The target is NrdH-redoxin from Kocuria.

Target sequence: MSTLPAGPAVTLLTRPGCHLCEAARAAVARVTGDLGLGWTELDVDQDPELARRHAEEIPVVLVDGVPRDFWQIDERRLTRLLRERLAG

Starting nanobody (VHH) binder, numbered sequentially along the chain: EVQLVESGGGLVQPGRSLTLSCAASGFTSSLSPMGWYRQAPGKQRELVAAIRSSRTNYADSVKGRFTISRDNAKNSIYLQMNSLRPEDTALYYCAADSRALKKSYWGQGTQVTVSS

Predicted starting complex, target first:
Amino acid sequence: MSTLPAGPAVTLLTRPGCHLCEAARAAVARVTGDLGLGWTELDVDQDPELARRHAEEIPVVLVDGVPRDFWQIDERRLTRLLRERLAG
Amino acid sequence: EVQLVESGGGLVQPGRSLTLSCAASGFTSSLSPMGWYRQAPGKQRELVAAIRSSRTNYADSVKGRFTISRDNAKNSIYLQMNSLRPEDTALYYCAADSRALKKSYWGQGTQVTVSS
Repeated sequence: MSTLPAGPAVTLLTRPGCHLCEAARAAVARVTGDLGLGWTELDVDQDPELARRHAEEIPVVLVDGVPRDFWQIDERRLTRLLRERLAG
Repeated sequence: EVQLVESGGGLVQPGRSLTLSCAASGFTSSLSPMGWYRQAPGKQRELVAAIRSSRTNYADSVKGRFTISRDNAKNSIYLQMNSLRPEDTALYYCAADSRALKKSYWGQGTQVTVSS
């Protein structure tokens, strides 16, 4: 018997001096808050591998470690994705 | 440091076009991404368009009408605004991130007014 699925892990990758990042924080906070989920923010400048992998797409939303949106976060798409993960 | 100066705003009739320019000066190495924002009276500032390397992003309300471009030799970005509507009326701001300085920079804005 499998256990019930855990809630998705939502991570926002950002960096200092990022004019696109404030709106992204607001969007992620809004979507996860409406769904009762937490989220984390990682500063890619603290992790050179993350910075190299994602330099051209910051801010990036990861769901369970997989990039799902970047720059301007589509709240409806993110909500739909997270709801699917919660159901499944 | 970095200074951004916008120009090209003005009063235009609906359906017409304008081109905005934003020139960066000072320590301009590593400016990316750059973008255009706008703020209408009584509303929150919103992203209009952004450019990083060869990639662009646009707000849904301006897709197909506005085009952002960058001239690296002049350290400038532009916003070509076609088919202007009264709801495009706003103060337009240029923004840039400096990777070397780890700071975001903003211009003072240029006013665009679309009215008959």

All structures and changes in binding described here are computed predictions, not measurements.

In round 1, introducing Arg55Leu into CDR2 of the binder lowers its predicted affinity for the target. Arg55 lies against target Phe70 and Trp71, whereas the shorter leucine reaches only Trp71. Binder Arg99 also loses its hydrogen bond to the backbone of target Gly17. A long side chain with a flat, charged end probably suits these aromatic rings better than a branched hydrocarbon does. The starting design remains the baseline.

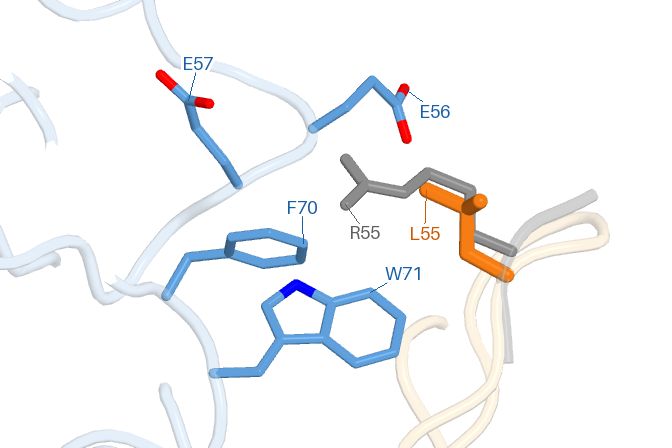
Arg55Leu near target Phe70 and Trp71, with the old side chain in gray, the new one in orange and target residues in blue. The close-ups each come from a single predicted structure, whose polar contacts are dashed; only those that persist from model to model count as bonds in the text.

In round 2, modelling indicates that Arg99Trp, in CDR3, weakens the interface. Tryptophan keeps the contact with target Arg15 and removes a close pairing of positive charges, but gives up the arginine's hydrogen bonds to the backbone of target Pro16 and Gly17. Elsewhere, binder Arg52 gains a hydrogen bond to the backbone of target Ala55, and binder Pro33 no longer rests against target His19. The losses appear to outweigh any relief of repulsion, and the substitution is dropped.

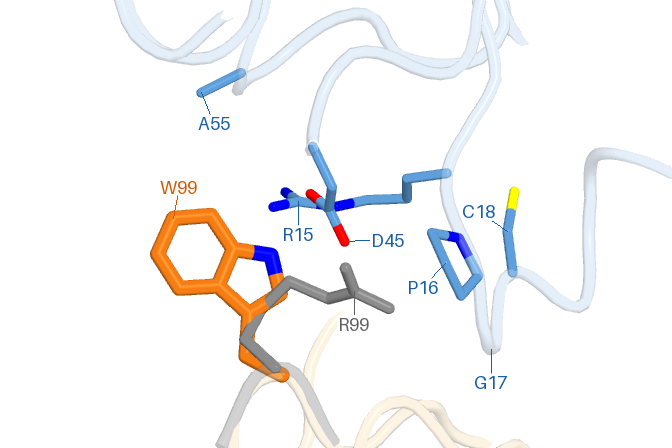
Arg99Trp beside target Arg15, Pro16 and Gly17.

The predicted outcome of Arg52Gly, in CDR2, is a more stable complex in round 3. Glycine only grazes target Trp71, forfeiting the arginine's packing against target Glu56 and Trp71 and its hydrogen bonds to the backbone of Glu56 and Ile58. Binder Arg99 also loses its bonds to target Pro16 and Gly17. However, binder Lys102 forms a salt bridge with target Asp45, and binder Pro33 shifts its packing from target His19 to Trp71. Removing the bulky side chain may let the binder settle more favorably. Arg52Gly enters the baseline.

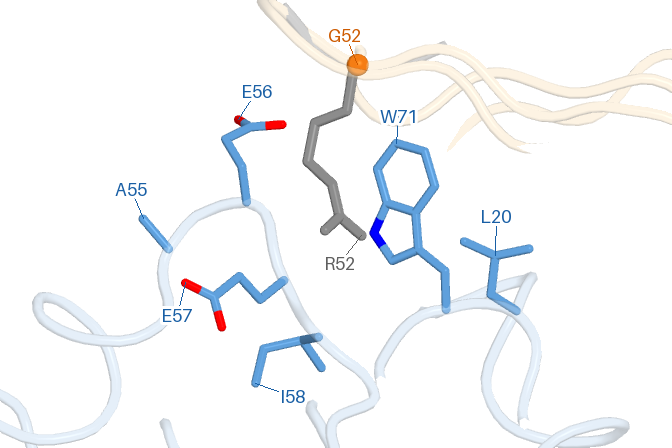
Arg52Gly with target Glu56, Ile58 and Trp71.

Round 4 evaluates Asp97Tyr, in CDR3, which is predicted to hurt binding severely. Asp97 fits against target Gly17, Cys18 and His19 and forms a hydrogen bond with the His19 backbone. The variant cannot be placed reliably on the target, so its contacts are unknown. A small carboxylate is a natural partner for a backbone amide, and a large aromatic ring plausibly cannot fill that role. Asp97 stays.

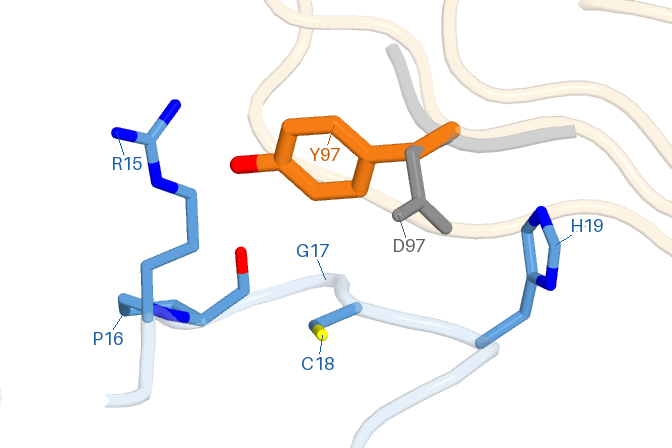
Asp97Tyr, overlaid on the earlier design's pose, beside target Gly17, Cys18 and His19.

The Asn57Gly variant of round 5 is expected to bind the target more avidly than the baseline. In CDR2, Asn57 leans on target Trp71, while glycine makes only marginal contact with Trp71 and Gln72. No new interaction appears, so the contacts alone do not explain the gain; extra room beside the indole ring or a freer backbone may contribute. The baseline becomes Arg52Gly/Asn57Gly.

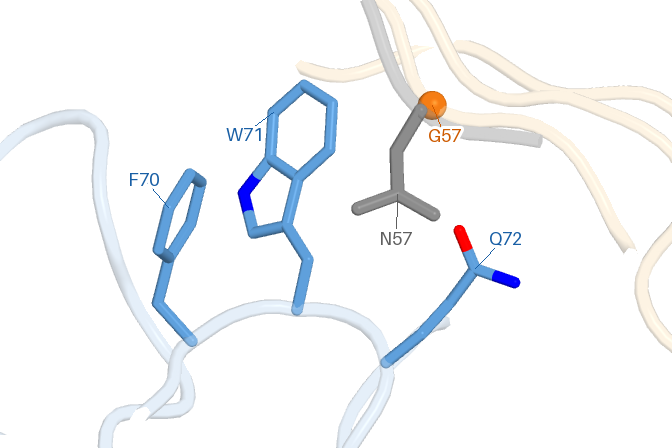
Asn57Gly near target Phe70, Trp71 and Gln72.

In round 6, the computed effect of the CDR2 reversion Gly52Arg is a large reduction in binding relative to the baseline. Where glycine scarcely meets target Glu56 and Trp71, arginine again packs against both and hydrogen-bonds to the backbone of Glu56 and Ile58. Binder Arg99 also recovers its bond to target Gly17. As in round 3, the design with these contacts fares worse, suggesting that accommodating arginine costs more than they return. Gly52 is retained.

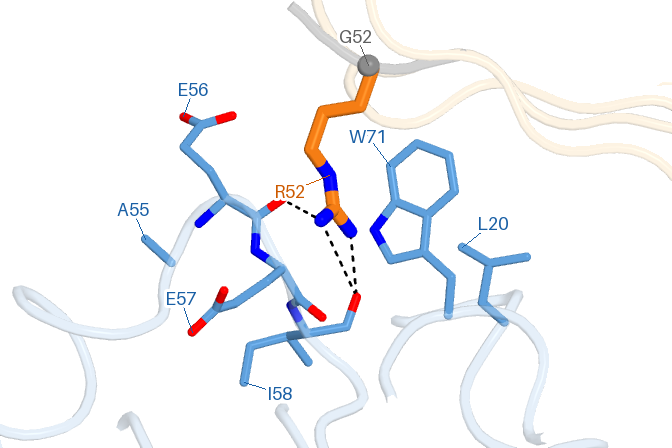
Gly52Arg with target Glu56, Ile58 and Trp71.

Introducing Lys102Ser into CDR3 in round 7 keeps the predicted affinity about the same. The salt bridge to target Asp45 disappears, and serine only brushes target Pro16, Gly17 and Asp45, while binder Ser104 gains packing against target Gly17. The salt bridge thus seems to add little on balance, as is common when water competes for charged groups. The baseline keeps Lys102.

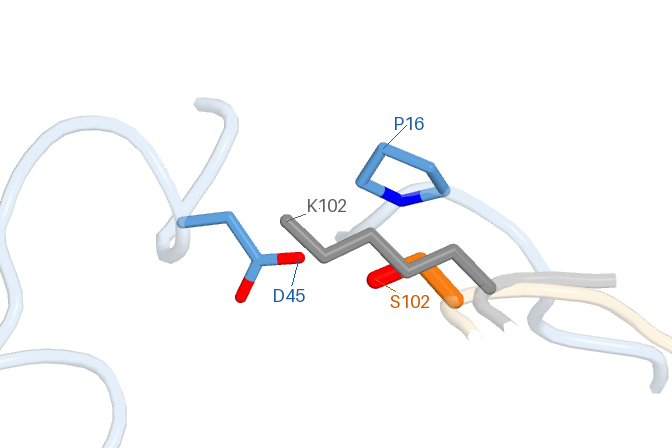
Lys102Ser near target Pro16 and Asp45.

In round 8, modelling indicates that Ala96Asn, in CDR3, greatly weakens the interface. Ala96 has only a glancing contact with target His19, and the variant yields no trustworthy binding geometry. Its binder neighbors Ala95 and Asp97 both sit against that histidine, so a larger, polar side chain might distort this stretch, although no contacts are available to confirm it. The substitution is discarded.

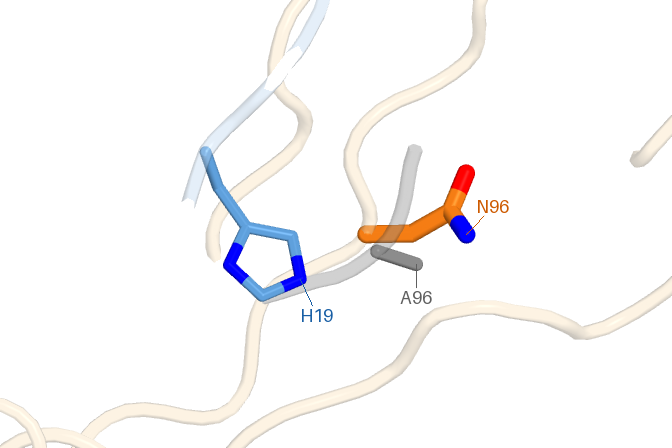
Ala96Asn, overlaid on the earlier design's pose, near target His19.

The predicted outcome of Gly52Pro in round 9 is a strongly destabilized complex. Proline makes fuller contact with target Trp71 than glycine does, but binder Ala50, also in CDR2, loses its own packing against that ring. Since both arginine and proline do worse than glycine, this position probably needs minimal bulk or a backbone shape that glycine adopts most easily. The baseline is unchanged.

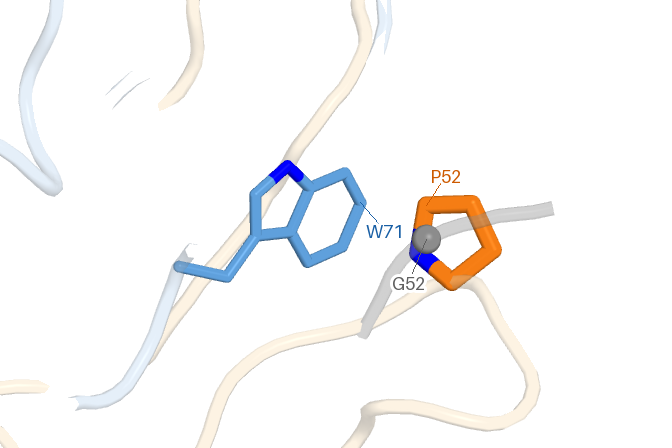
Gly52Pro beside target Trp71, with the old binder overlaid on the new pose.

Round 10 evaluates Ser53Ile, in CDR2, which is predicted to help binding. Ser53 hydrogen-bonds to target Glu56 in the starting design but hardly reaches it in the current baseline. Isoleucine packs against this residue. Although glutamate ends in a charge, its methylene groups offer a nonpolar surface, which the larger side chain may cover. The baseline becomes Arg52Gly/Ser53Ile/Asn57Gly.

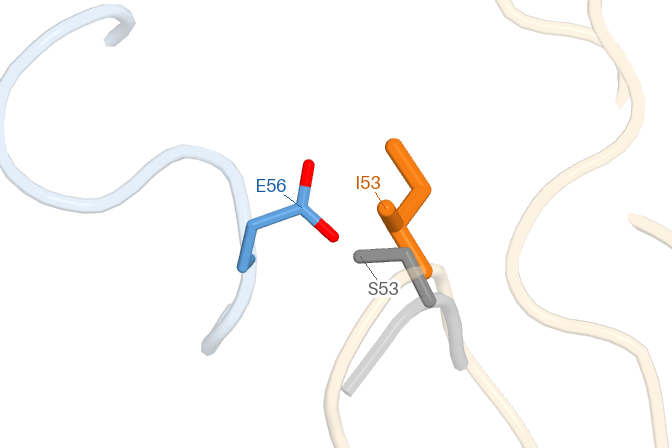
Ser53Ile next to target Glu56.

In round 11, introducing Gly57Leu into CDR2 lowers the computed affinity. Leucine presses against target Trp71 and Gln72, which glycine only skims, but the hydrogen bond from the backbone of binder Tyr58 to target Gln72 is lost. Glycine now outperforms both a polar and a nonpolar residue here, suggesting that a side chain hinders the close approach of the binder backbone. Gly57 stays.

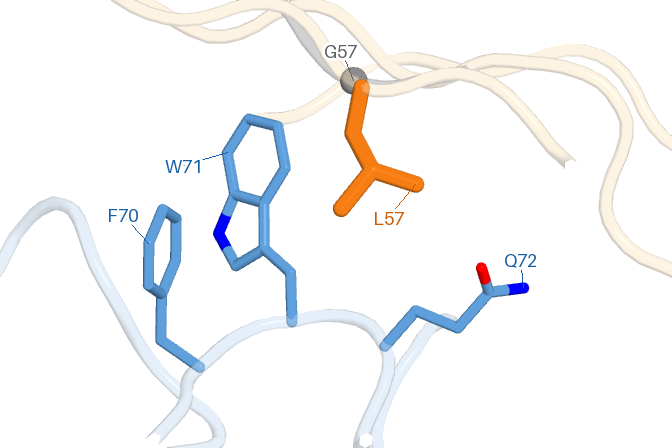
Gly57Leu near target Phe70, Trp71 and Gln72.

The modelled effect of Gly35Ile, in CDR1, is a reduction in binding in round 12. Glycine has little contact with target His19, whereas isoleucine packs against His19 and Leu20. The backbones of binder Ala96 and Tyr105 gain hydrogen bonds to target His19, and that of binder Ile53 bonds to target Glu56. In exchange, His19 loses bonds from the binder's Pro33 backbone and Tyr37, and target Gly17 loses its bond from binder Ser104. The added bulk seems to push the histidine into a less favorable arrangement, and Gly35 is kept.

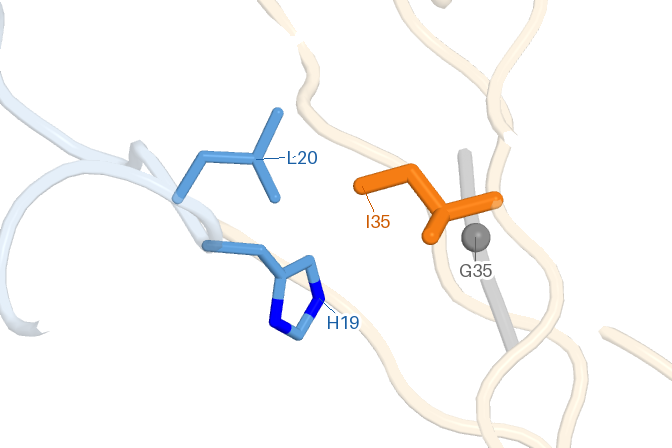
Gly35Ile beside target His19 and Leu20.

Introducing Ser104Glu into CDR3 in round 13 leaves the predicted affinity essentially unchanged. Ser104 hydrogen-bonds to the backbone of target Gly17, Cys18 and His19 and rests against His19. Glutamate keeps the bonds to Cys18 and His19 and packs along the same segment. Its carboxylate can apparently stand in for the serine hydroxyl as a partner for backbone amides. The baseline retains Ser104.

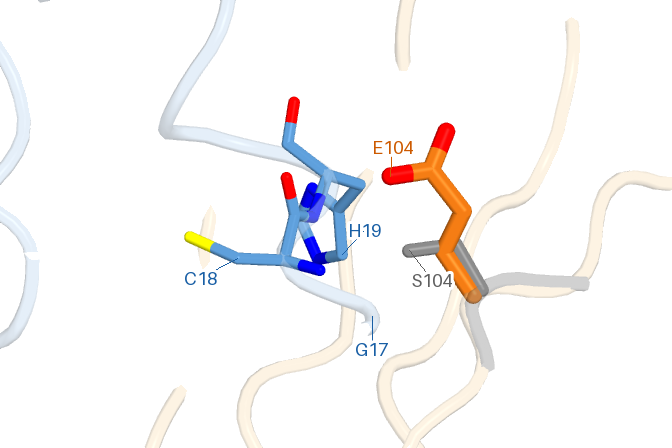
Ser104Glu alongside target Gly17, Cys18 and His19.

In round 14, modelling indicates that Ile53Tyr leaves the interface about as strong as in the baseline. Tyrosine lies against target Glu56, as isoleucine does, and adds no other contact. This CDR2 position seems to accept either an aliphatic or an aromatic side chain large enough to reach the glutamate. Ile53 is carried forward.

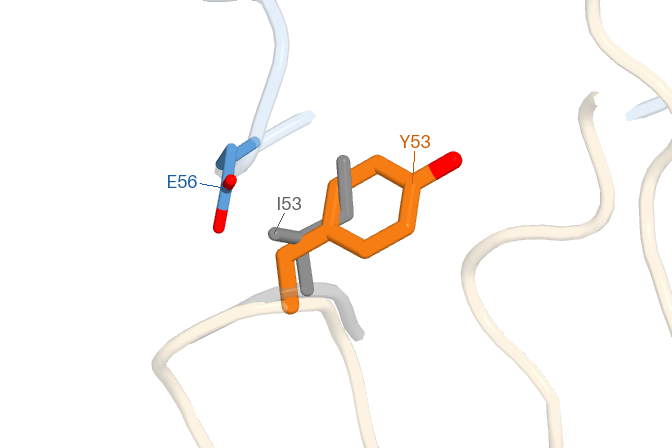
Ile53Tyr next to target Glu56.

The computed outcome of Ser104His in round 15 is a less stable complex. Histidine packs along target Gly17, Cys18 and His19 and bonds to the Gly17 backbone through both its side chain and its main chain. However, it lacks the bonds to the Cys18 and His19 backbone that serine and glutamate share, which may explain the difference. Binder Tyr58 also loses its bond to target Gln72, and binder Asp97 and Trp106 lose packing against target Gly17 and His19, respectively. Ser104 stays.

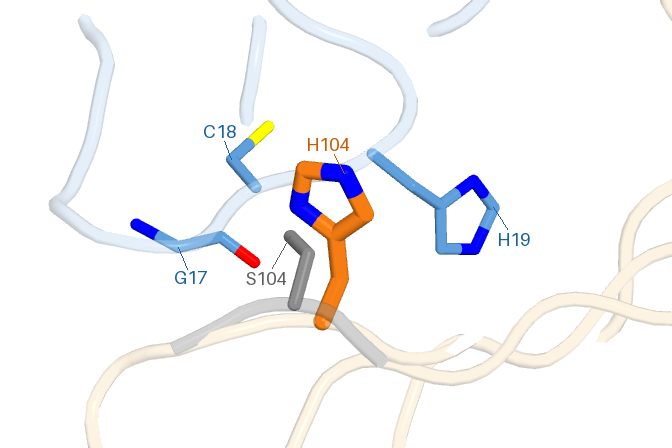
Ser104His alongside target Gly17, Cys18 and His19.

Round 16 evaluates Ala95Leu, at the start of CDR3, which is predicted to hurt binding greatly. Both side chains contact target His19, but with leucine the binder's Pro33 backbone no longer bonds to that histidine, and binder Tyr37 loses its bond to the His19 backbone. The bond between binder Tyr58 and target Gln72 also disappears. Leucine probably overfills the space around the histidine and displaces its polar partners. Ala95 is retained.

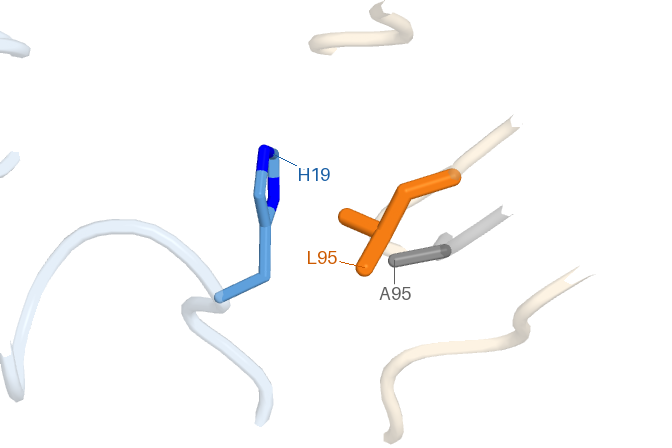
Ala95Leu beside target His19.

The Asp97Pro variant of round 17 is expected to bind far less avidly than the baseline. As with tyrosine at this CDR3 position, no dependable arrangement of the complex emerges. Proline's side chain cannot reproduce the aspartate's hydrogen bond to the backbone of target His19, and its ring restricts the loop. The poor showing of such different replacements suggests that the aspartate's fit against target Gly17, Cys18 and His19 matters. Asp97 remains.

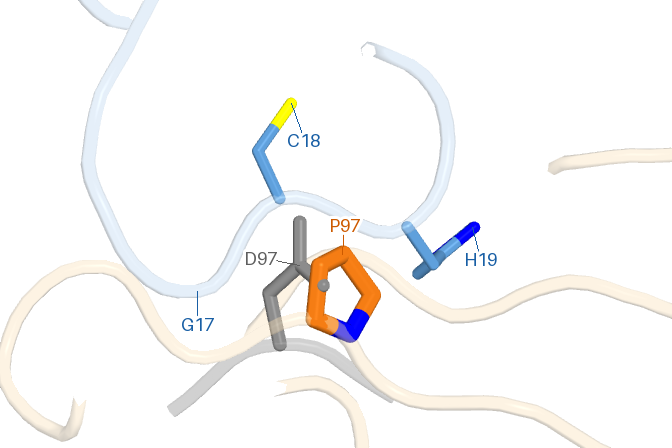
Asp97Pro, overlaid on the earlier design's pose, beside target Gly17, Cys18 and His19.

In round 18, the predicted effect of Lys103Ala, in CDR3, is a large reduction in binding. Lysine only grazes target Gly17, and alanine is similarly peripheral to Pro16 and Gly17, so direct contacts do not explain the result. Binder Pro33 gains packing against target Leu20, but binder Asp97 loses packing against target Gly17. Binder Ser104 and Tyr58 also lose hydrogen bonds to the target's Cys18 backbone and Gln72, respectively. Lys103 may support the shape of the loop, and it is kept.

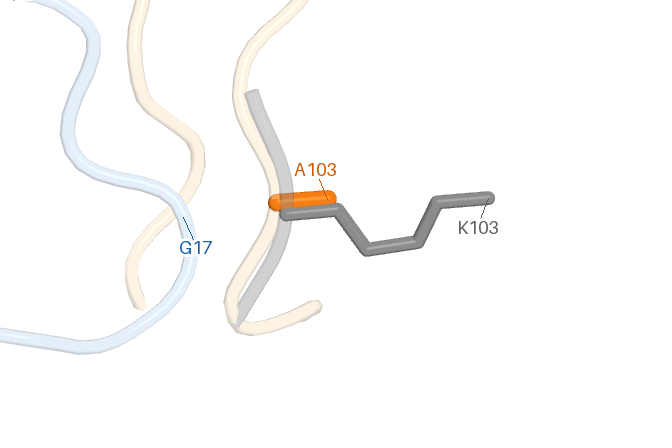
Lys103Ala near target Gly17.

In round 19, introducing Pro33Tyr into CDR1 sharply lowers the predicted affinity. The Pro33 backbone hydrogen-bonds to target His19; tyrosine instead bonds to the backbone of target Ala55 and lies against Glu56. The backbone of binder Ile53 gains a bond to target Glu56 and binder Lys102 meets target Pro16, while binder Tyr58 loses its bond to target Gln72. The new contacts apparently cannot make up for the lost bonds, or perhaps for proline's rigidity. Pro33 stays.

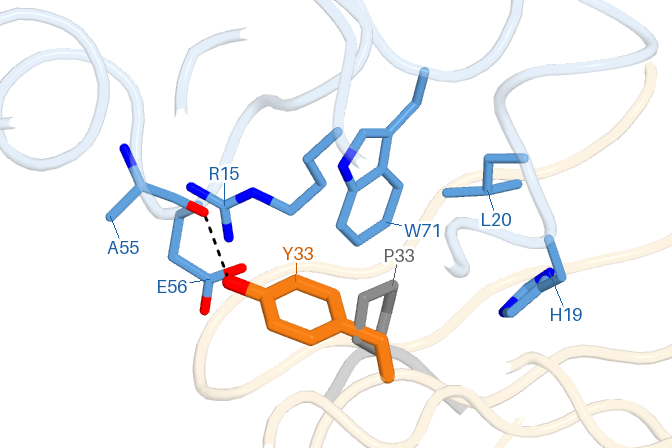
Pro33Tyr among target His19, Ala55, Glu56 and Trp71.

The best design overall is Arg52Gly/Ser53Ile/Asn57Gly. It is predicted to bind far better than the starting nanobody, and its interface is modelled with confidence.

Final sequence: EVQLVESGGGLVQPGRSLTLSCAASGFTSSLSPMGWYRQAPGKQRELVAAIGISRTGYADSVKGRFTISRDNAKNSIYLQMNSLRPEDTALYYCAADSRALKKSYWGQGTQVTVSS

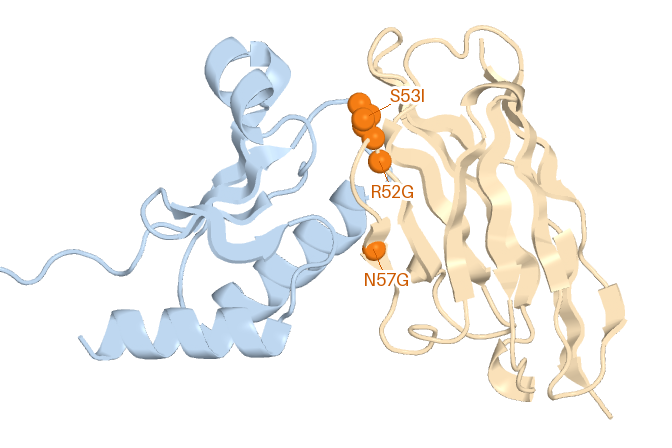
The whole final complex, with the target in pale blue, the binder in pale orange and the Arg52Gly/Ser53Ile/Asn57Gly positions as orange spheres.

The predictions favor a binder that closely surrounds target His19 and satisfies the backbone from Gly17 to His19. Binder Tyr37, Ala95, Asp97, Ser104 and Trp106 enclose the histidine, and the Pro33 backbone bonds to it. This site does best with proline at binder position 33, small residues at 35, 95 and 96, aspartate at 97, and an oxygen acceptor such as serine or glutamate at 104. Nearby, binder Arg99 and Lys103 are preferred to the replacements tried, whereas the salt bridge from binder Lys102 to target Asp45 appears dispensable.

Around target Glu56, Phe70, Trp71 and Gln72, the predictions favor glycine at binder positions 52 and 57 and a sizable side chain, isoleucine or tyrosine, at 53. They also favor binder Arg55, which in the final model spans the aromatic rings and forms a salt bridge with target Glu57. The main changes to avoid are added bulk around target His19 and side chains at binder positions 52 and 57, which lower predicted binding even when they create new contacts.